# Greasy Patches Among Charges: A Nanobody Against a Listeria Immunity Protein

The target is a bacteriocin immunity protein from Listeria, and the part of its surface considered here poses a mixed chemical problem. Leu59, Leu64 and Phe74 offer greasy patches, but Arg57, Lys63, Glu68, Lys72 and Asp75 put charges of both signs close by. A binder has to cover the former without stranding the latter. The binder is a nanobody, numbered sequentially along its chain, as is the target. No binding was measured: the structures and the outcomes alike are computed by a structure prediction model.

Target sequence: MNEKETKIFHYISEAYSDKKIQSNTELAGLLLKYAKMLEEGAEHKLVCVKLSNAISRYLVTHKLQSPEALTKLFDRIQPEAQEYRAEMSVNTWLNIF

Starting nanobody: QVQLVESGGGLVQAGGSLRLSCAASGYSLDDYNTGWFRQAPGKEREGVAAMFATSGVTLYADSVKGRFTISRDKGKNTVYLQMDSLKPEDTATYYCAASDIRRGGFNWDHWGQGTQVTVSS

Modelled complex:
């Protein structure tokens, strides 16, 4: 893994180690899935987008309640997720023209 | 002290629109996540929309996605909920709430008094 992928993996690993996350099978499984995705070579910005979407789904289906570690992770992945979304918008535009 | 005051509720016909305001005082919108919640009689309070202070990312319940839009005006220290294509099912008391980003989590420690939204058929 490169420097950026290692940083994102560390963010996920820190959240995964949290007691409230560990005691929540849904959240622990969610984070483990995306950590494995990075280890298997998925592009880190794409993982950030997918993880952002998964956390968003969790929050809206759980009365917008969140352990601190999950919200911290969510904020930490947003720069990469937003960059990926911007890149995809530009690429779509260029492909049309 | 942290205070939130909702306004903009009322009676509206199905298909209509309302804009709710949440005027915040005692804190900056940069320091608190904001959520909109609603509670209909006999039902549990549910999350409707939220905005992350740091990233500006917005979240919406599936039941309102595409119809409701959360936004903010930092200059007025106010968060809005634009509600379009209203349905009778949207009838509820609407609350804004704030969660201090420095404490982490979505812990919603501060609540407004609520504003009634009633959508007639």
């Amino acid at each position: 893994m490169n420097e950026k992928e290692t940083k994102i993996f560390h963010y996920i690993s820190e959240a995964y180690s949290d007691k409230k996350i560990q005691s929540n099978t849904e959240l622990a499984g969610l984070l483990l899935k995306y950590a494995k995705m990075l280890e298997e070579g998925a592009e880190h910005k794409l993982v950030c987008v997918k993880l952002s979407n998964a956390i968003s789904r969790y929050l809206v289906t759980h009365k917008l309640q969140s352990p601190e570690a999950l919200t911290k992770l969510f904020d930490r992945i947003q720069p990469e997720a937003q960059e990926y979304r911007a890149e995809m918008s530009v690429n779509t535009w260029l492909n049309i023209f | 002290q942290v205070q939130l005051v909702e306004s903009g509720g009322g009676l509206v016909q199905a298909g209509g629109s309302l804009r709710l305001s949440c005027a915040a005082s005692g804190y900056s919108l940069d320091d608190y996540n904001t959520g909109w919640f609603r509670q209909a009689p006999g039902k549990e309070r549910e999350g409707v929309a939220a905005m992350f202070a740091t990233s500006g990312v917005t979240l919406y319940a599936d039941s309102v996605k595409g119809r409701f839009t959360i936004s903010r005006d930092k200059g007025k220290n106010t968060v809005y909920l634009q509600m379009d294509s209203l349905k009778p099912e949207d009838t509820a008391t609407y609350y804004c709430a704030a969660s201090d980003i420095r404490r982490g989590g979505f812990n919603w420690d501060h609540w407004g008094q609520g504003t009634q939204v009633t959508v007639s058929s």

In the starting model, the nanobody's Phe52, Leu59, Phe106 and Trp108 cover much of the greasy surface, while its Glu44 and Asp62 form salt bridges with the target's Lys63 and Arg57. Each variant below is compared with the incumbent, the best design so far.

## Asp109Glu

Classify the Asp109Glu variant, a substitution in CDR3, as affinity-enhancing, affinity-reducing or neutral toward the target.

Result: Predicted neutral; the starting design stays the incumbent. Neither Asp109 nor Glu109 has a steady contact with the target. Both side chains are acidic and differ only in length, which may be why so little changes.

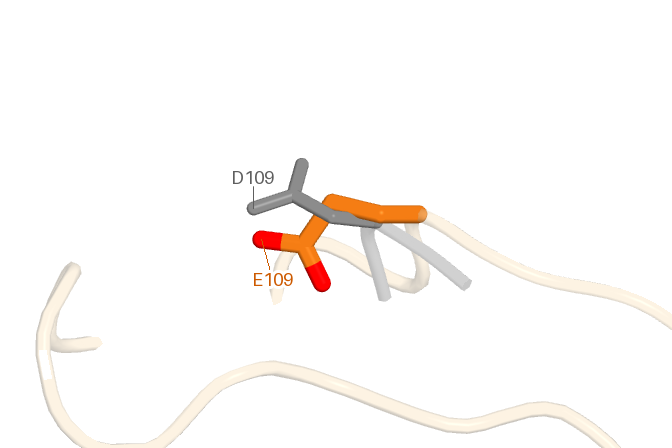
Close-up of Asp109Glu, with the old side chain gray and the new one orange; target residues are blue in these views, but none is close enough to be drawn here. Dashes in these pictures mark polar contacts in a single prediction; the text goes by what most predictions agree on, which may be fewer bonds.

## Arg103Tyr with Gly105Asn

Give me a call on Arg103Tyr plus Gly105Asn, two CDR3 substitutions made together: keep, cut, or indifferent?

Result: Cut; binding is predicted to worsen. In the incumbent, Arg103 makes only slight contact with the target's Glu68, and Gly105 lightly touches Ser66, Pro67, Glu68 and Thr71. The model cannot place the variant reliably, so its new contacts are unknown. Asparagine is bulkier than glycine and may crowd a close approach, but nothing here separates the two substitutions.

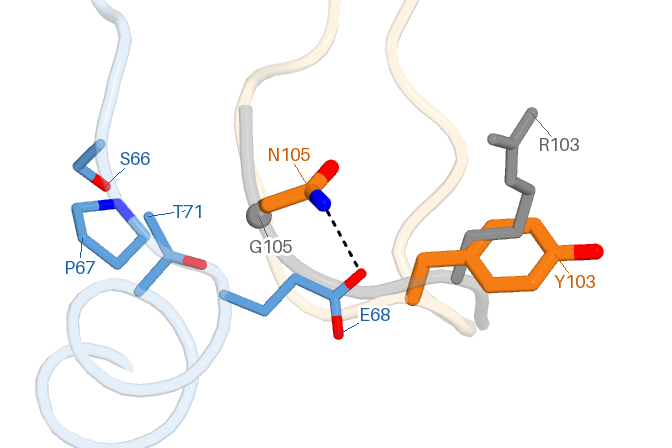
Close-up of Arg103Tyr and Gly105Asn, with the target's Ser66, Pro67, Glu68 and Thr71.

## Leu59Phe

True or false: Leu59Phe, in the nanobody's CDR2, would cost the binder some of its binding to the target.

Result: True, and the predicted loss is large. The binder's Leu59 packs against the target's Ser56 and the target's own Leu59. With phenylalanine, the model no longer finds a dependable arrangement. Both side chains are greasy, so the likelier problem is size: the larger ring may not fit the space that leucine fills.

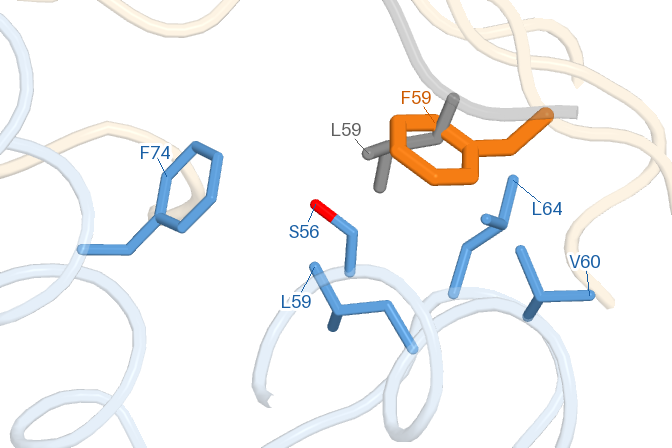
Close-up of Leu59Phe, with the target's Ser56, Leu59, Val60, Leu64 and Phe74.

## Thr34Met with Ser99Gly

I would be grateful to learn whether the variant carrying Thr34Met in CDR1 and Ser99Gly in CDR3 is expected to keep, gain or lose binding to the target.

Result: Likely to gain binding, so both substitutions carry forward in a new incumbent. Neither position touches the target steadily before or after. What appears instead is a hydrogen bond from the backbone of the binder's Gly104 to the target's Thr71. The pair may act indirectly, by adjusting the shape of the binding loops, though the share due to each is unknown.

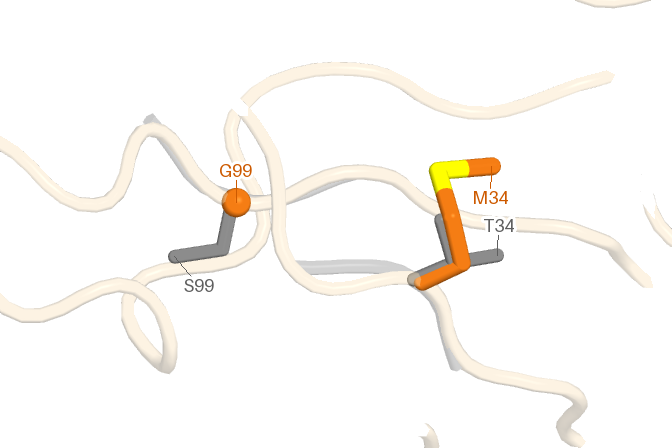
Close-up of Thr34Met and Ser99Gly; no target residue is close enough to be drawn.

## Asp109Glu, on the new incumbent

True or false: with Asp109Glu now added to Thr34Met and Ser99Gly, the binder no longer binds the target as well as the incumbent.

Result: False; it is predicted to bind better, and Glu109 carries forward. As before, residue 109 has no steady contact with the target in either form. The contacts therefore do not explain the gain, nor why the same substitution makes no real difference in the starting design. The effect may depend on the surrounding sequence.

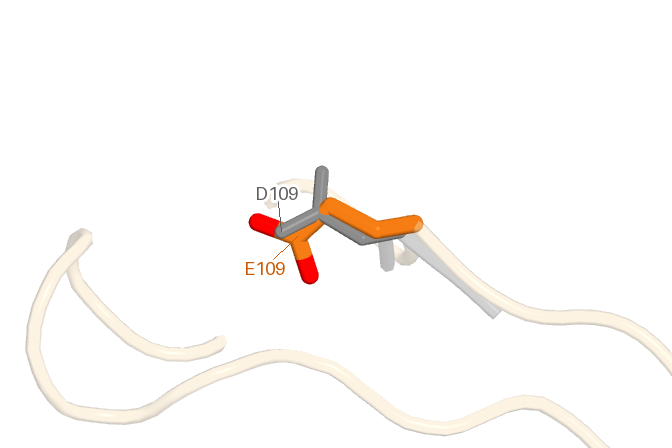
Close-up of Asp109Glu in the newer background; no target residue is close enough to be drawn.

## Phe52Leu

Classify the Phe52Leu variant, a CDR2 substitution, as affinity-enhancing, affinity-reducing or neutral toward the target.

Result: Predicted affinity-reducing, by a wide margin; the incumbent stands. Phe52 packs on the target's Leu59 and Phe74, whereas the leucine variant has no reliably modelled interface. Leucine stays greasy but lacks the aromatic ring, so greasiness alone is probably not enough here.

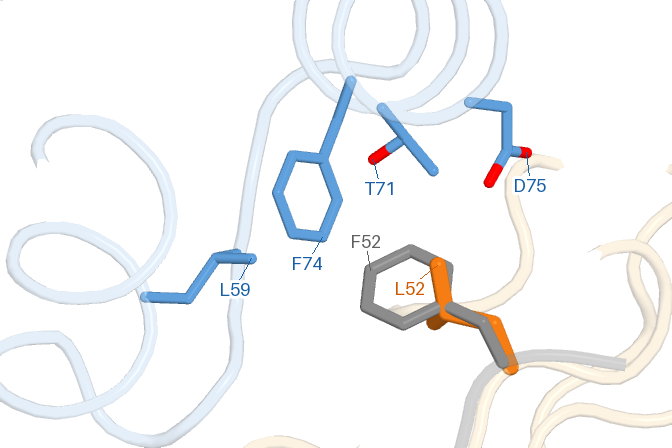
Close-up of Phe52Leu, with the target's Leu59, Thr71, Phe74 and Asp75.

## Trp108Leu

Give me a call on Trp108Leu, in CDR3: keep, cut, or indifferent?

Result: Cut; binding is predicted to worsen greatly. Trp108 does two jobs at the target's Leu64: its side chain hydrogen-bonds to that residue's backbone and also packs on it. The model gives no trustworthy placement for the variant. Leucine can still pack but cannot form a side-chain hydrogen bond, a plausible reason for the loss.

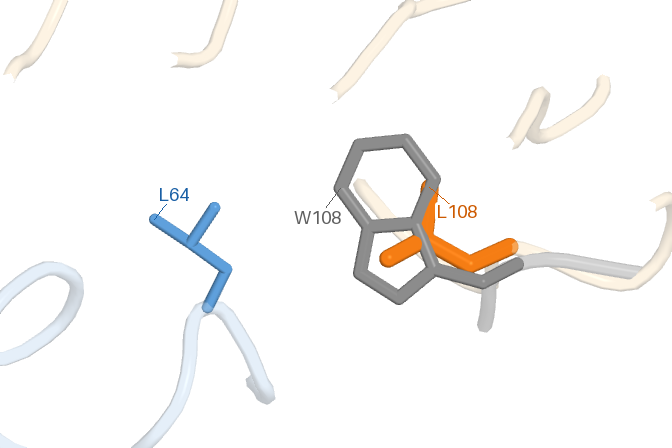
Close-up of Trp108Leu, with the variant laid onto the earlier design's pose and the target's Leu64 shown.

## Gly104Asn

True or false: Gly104Asn, in CDR3, would cost the binder some of its binding to the target.

Result: True, with a large predicted loss. The backbone hydrogen bond from Gly104 to the target's Thr71 disappears, and Asn104 only grazes Glu68. Nearby, the binder's Phe106 gives up its packing on Leu59, Leu64 and Thr71. Two contacts appear, Thr54 packing on Asp75 and a hydrogen bond from the Gly105 backbone to Glu68, but they do not make up the difference. The added side chain may push the loop out of place.

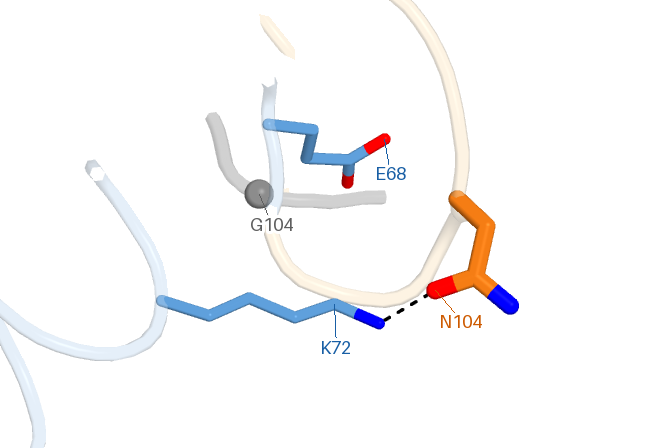
Close-up of Gly104Asn, with the old binder laid onto the new pose and the target's Glu68 and Lys72 shown.

## Ser55Ala

I would be grateful to learn whether the Ser55Ala variant, altered in CDR2, is expected to keep, gain or lose binding to the target.

Result: Likely to lose binding, and by a large amount. Ser55 packs on the target's Gln78; for the alanine variant, no interface is predicted with confidence. Alanine is similar in size but lacks the hydroxyl group, so some polarity may be needed beside Gln78. The packing contact alone does not prove it.

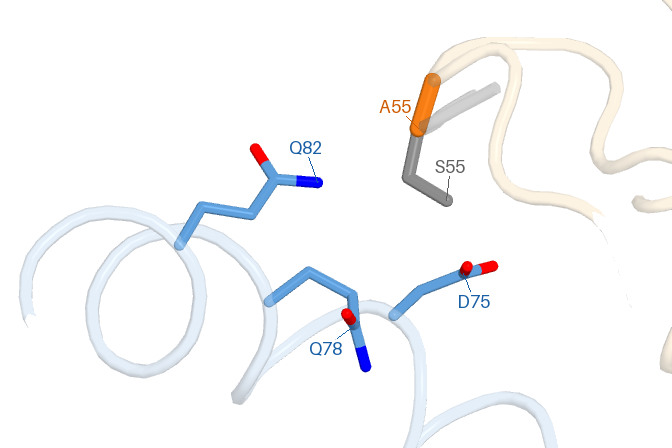
Close-up of Ser55Ala, with the variant laid onto the earlier design's pose and the target's Asp75, Gln78 and Gln82 shown.

## Ser55Gln

True or false: with Ser55Gln, the binder no longer binds the target as well as the incumbent.

Result: True; it is predicted to bind far less well. The serine's packing on Gln78 is again replaced by an interface the model cannot settle. Glutamine is polar, so polarity by itself does not rescue this position. Its greater length may be too much for the space.

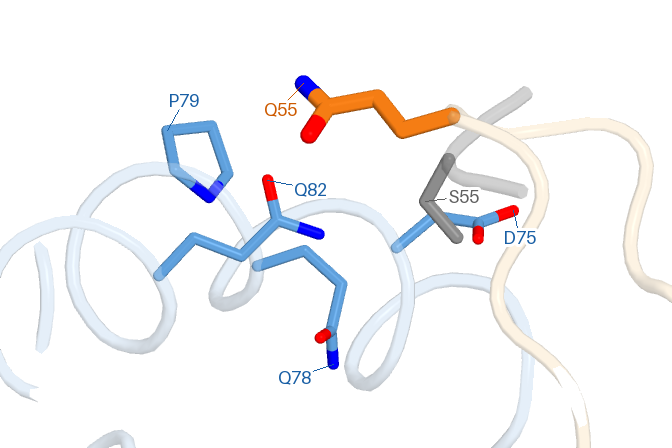
Close-up of Ser55Gln, with the variant laid onto the earlier design's pose and the target's Asp75, Gln78, Pro79 and Gln82 shown.

## Phe106Tyr

Classify the Phe106Tyr variant, a CDR3 substitution, as affinity-enhancing, affinity-reducing or neutral toward the target.

Result: Predicted affinity-reducing, and strongly so. Phe106 packs on four target residues: Leu59, Leu64, Ser66 and Thr71. Tyrosine keeps the ring but adds a hydroxyl, and the model loses confidence in how the two proteins meet. A polar group may be poorly accommodated in a contact that includes two leucines.

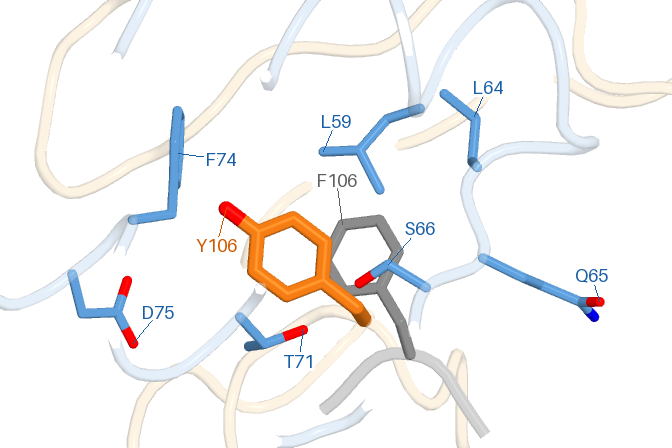
Close-up of Phe106Tyr, with the target's Leu59, Leu64, Gln65, Ser66, Thr71, Phe74 and Asp75.

## Phe52Ile

Give me a call on Phe52Ile, back in CDR2: keep, cut, or indifferent?

Result: Cut; binding is predicted to fall sharply. The incumbent's Phe52 packs on the target's Leu59 and Phe74, and no dependable contacts can be read for isoleucine. As with leucine, a greasy side chain without a ring appears to be a poor substitute.

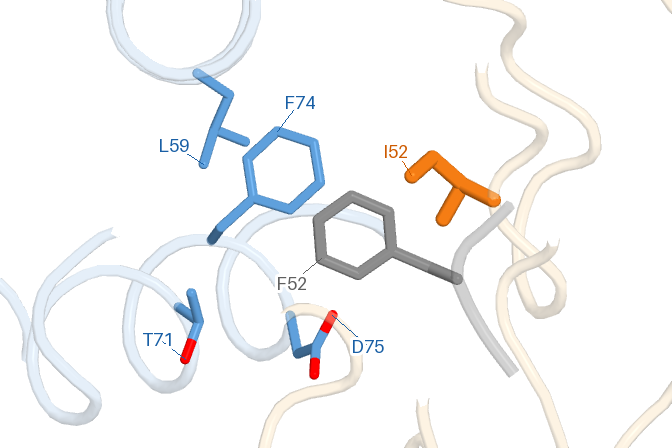
Close-up of Phe52Ile, with the target's Leu59, Thr71, Phe74 and Asp75.

## Thr54Arg with Arg103His

True or false: Thr54Arg in CDR2 together with Arg103His in CDR3 would cost the binder some of its binding to the target.

Result: False; it is predicted to gain binding, and both substitutions carry forward. The contacts do not account for this. Thr54 has a slight contact with the target's Asp75 that Arg54 does not keep steadily, His103 touches Glu68 as lightly as Arg103 does, and Trp108 stops packing on Leu64. A positive charge at position 54 could favor the acidic Asp75 from a distance, but the two substitutions are not separated.

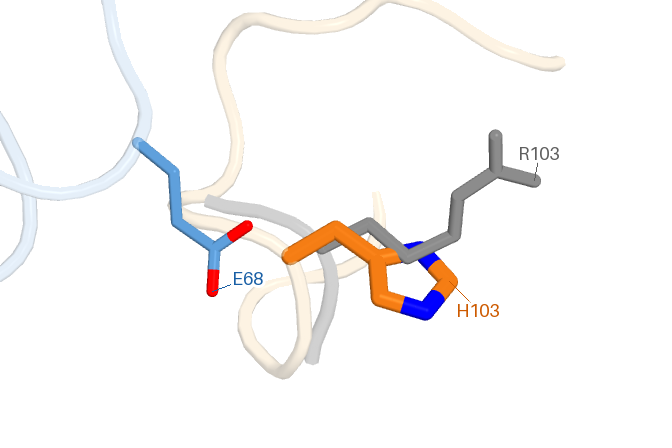
Close-up of Arg103His, with the target's Glu68.

## Phe52Tyr with His103Ser

I would be grateful to learn whether the variant with Phe52Tyr in CDR2 and His103Ser in CDR3 is expected to keep, gain or lose binding to the target.

Result: Likely to lose binding, heavily. Phe52 packs on the target's Leu59 and Phe74, while His103 only skims Glu68. The variant's interface is too uncertain to read. Tyrosine's hydroxyl may sit badly against greasy neighbors, though the serine could also contribute.

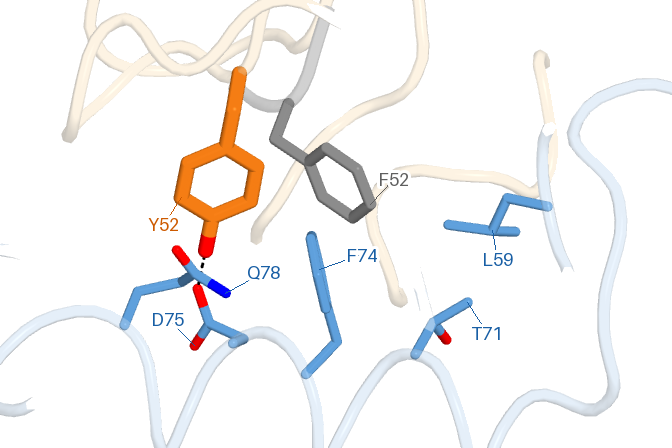
Close-up of Phe52Tyr, with the target's Leu59, Thr71, Phe74, Asp75 and Gln78.

## Phe52Tyr with Gly104Ile

True or false: with Phe52Tyr in CDR2 and Gly104Ile in CDR3, the binder no longer binds the target as well as the incumbent.

Result: True; the predicted drop is large. Tyr52 still packs on the target's Phe74 but not on Leu59. Ile104 packs on Lys72, yet the backbone hydrogen bond to Thr71 is gone, and Phe106 loses Leu64. New packing by Glu44 on Lys63 and by Val57 on Gln78 does not compensate. Bulk at position 104 may disturb the loop, but the blame cannot be divided.

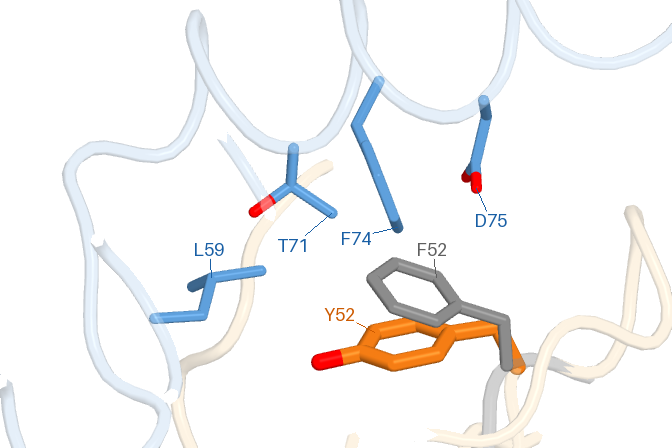
Close-up of Phe52Tyr, with the target's Leu59, Thr71, Phe74 and Asp75.

## Leu59Asn with His103Phe

Classify the variant with Leu59Asn in CDR2 and His103Phe in CDR3 as affinity-enhancing, affinity-reducing or neutral toward the target.

Result: Predicted affinity-reducing, by a large margin. The binder's Leu59 packs on the target's Ser56 and Leu59, and His103 has just a light contact with Glu68. No firm interface emerges for the variant. Swapping greasy leucine for polar asparagine is a likely contributor, but the change at 103 came with it.

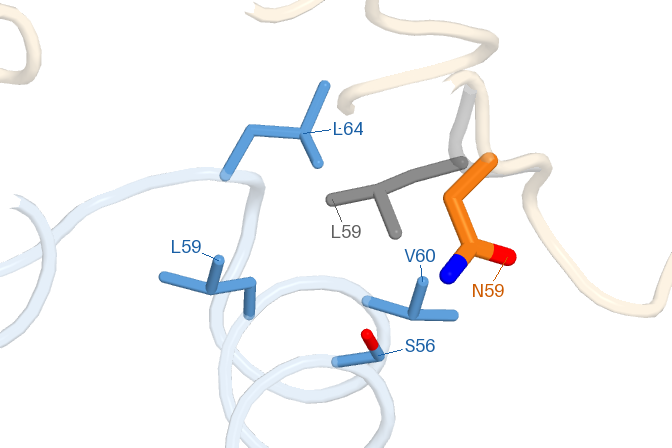
Close-up of Leu59Asn, with the variant laid onto the earlier design's pose and the target's Ser56, Leu59, Val60 and Leu64 shown.

## The final design

The last incumbent is the best design overall, carrying Thr34Met, Ser99Gly, Asp109Glu, Thr54Arg and Arg103His. It is predicted to bind far better than the starting nanobody.

Final nanobody: QVQLVESGGGLVQAGGSLRLSCAASGYSLDDYNMGWFRQAPGKEREGVAAMFARSGVTLYADSVKGRFTISRDKGKNTVYLQMDSLKPEDTATYYCAAGDIRHGGFNWEHWGQGTQVTVSS

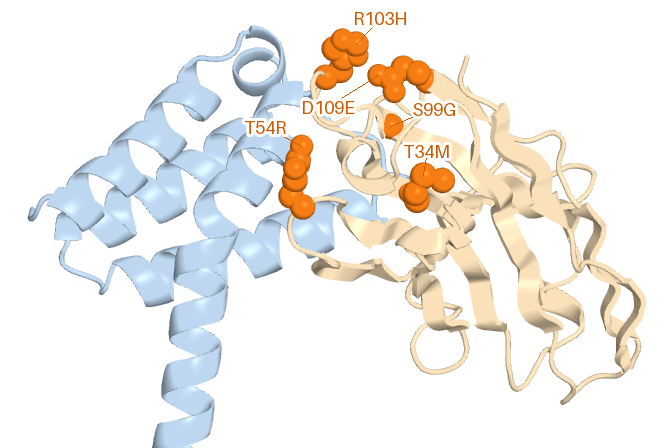
The whole final complex, with the target pale blue, the binder pale orange, and the side chains that differ from the start shown as orange spheres.

## What this target wants from a binder

The predictions favor keeping the greasy core intact. Position 52 wants phenylalanine against the target's Leu59 and Phe74: leucine and isoleucine each fail alone, and tyrosine fares badly in both pairings tried. Position 106 wants phenylalanine rather than tyrosine, and position 59 wants leucine, with phenylalanine apparently too large and asparagine doubtful because it was tried only in a pair. Tryptophan at 108 is favored for its side-chain hydrogen bond to the backbone of Leu64.

Small residues matter too. Serine at 55 outperforms both alanine and glutamine beside Gln78. Glycine at 104 is preferred over asparagine, and probably over isoleucine, while its backbone bonds to Thr71. Avoid bulk there, and be wary of it at 105, where the evidence comes from a pair.

The salt bridges from Glu44 to Lys63 and from Asp62 to Arg57 persist from start to finish. They look worth keeping, although neither was tested. Finally, some predicted gains come from substitutions with little or no steady contact, at 34 with 99, at 109, and at 54 with 103. Such positions deserve trials, but their effects can depend on the background, and the contacts alone do not foretell them.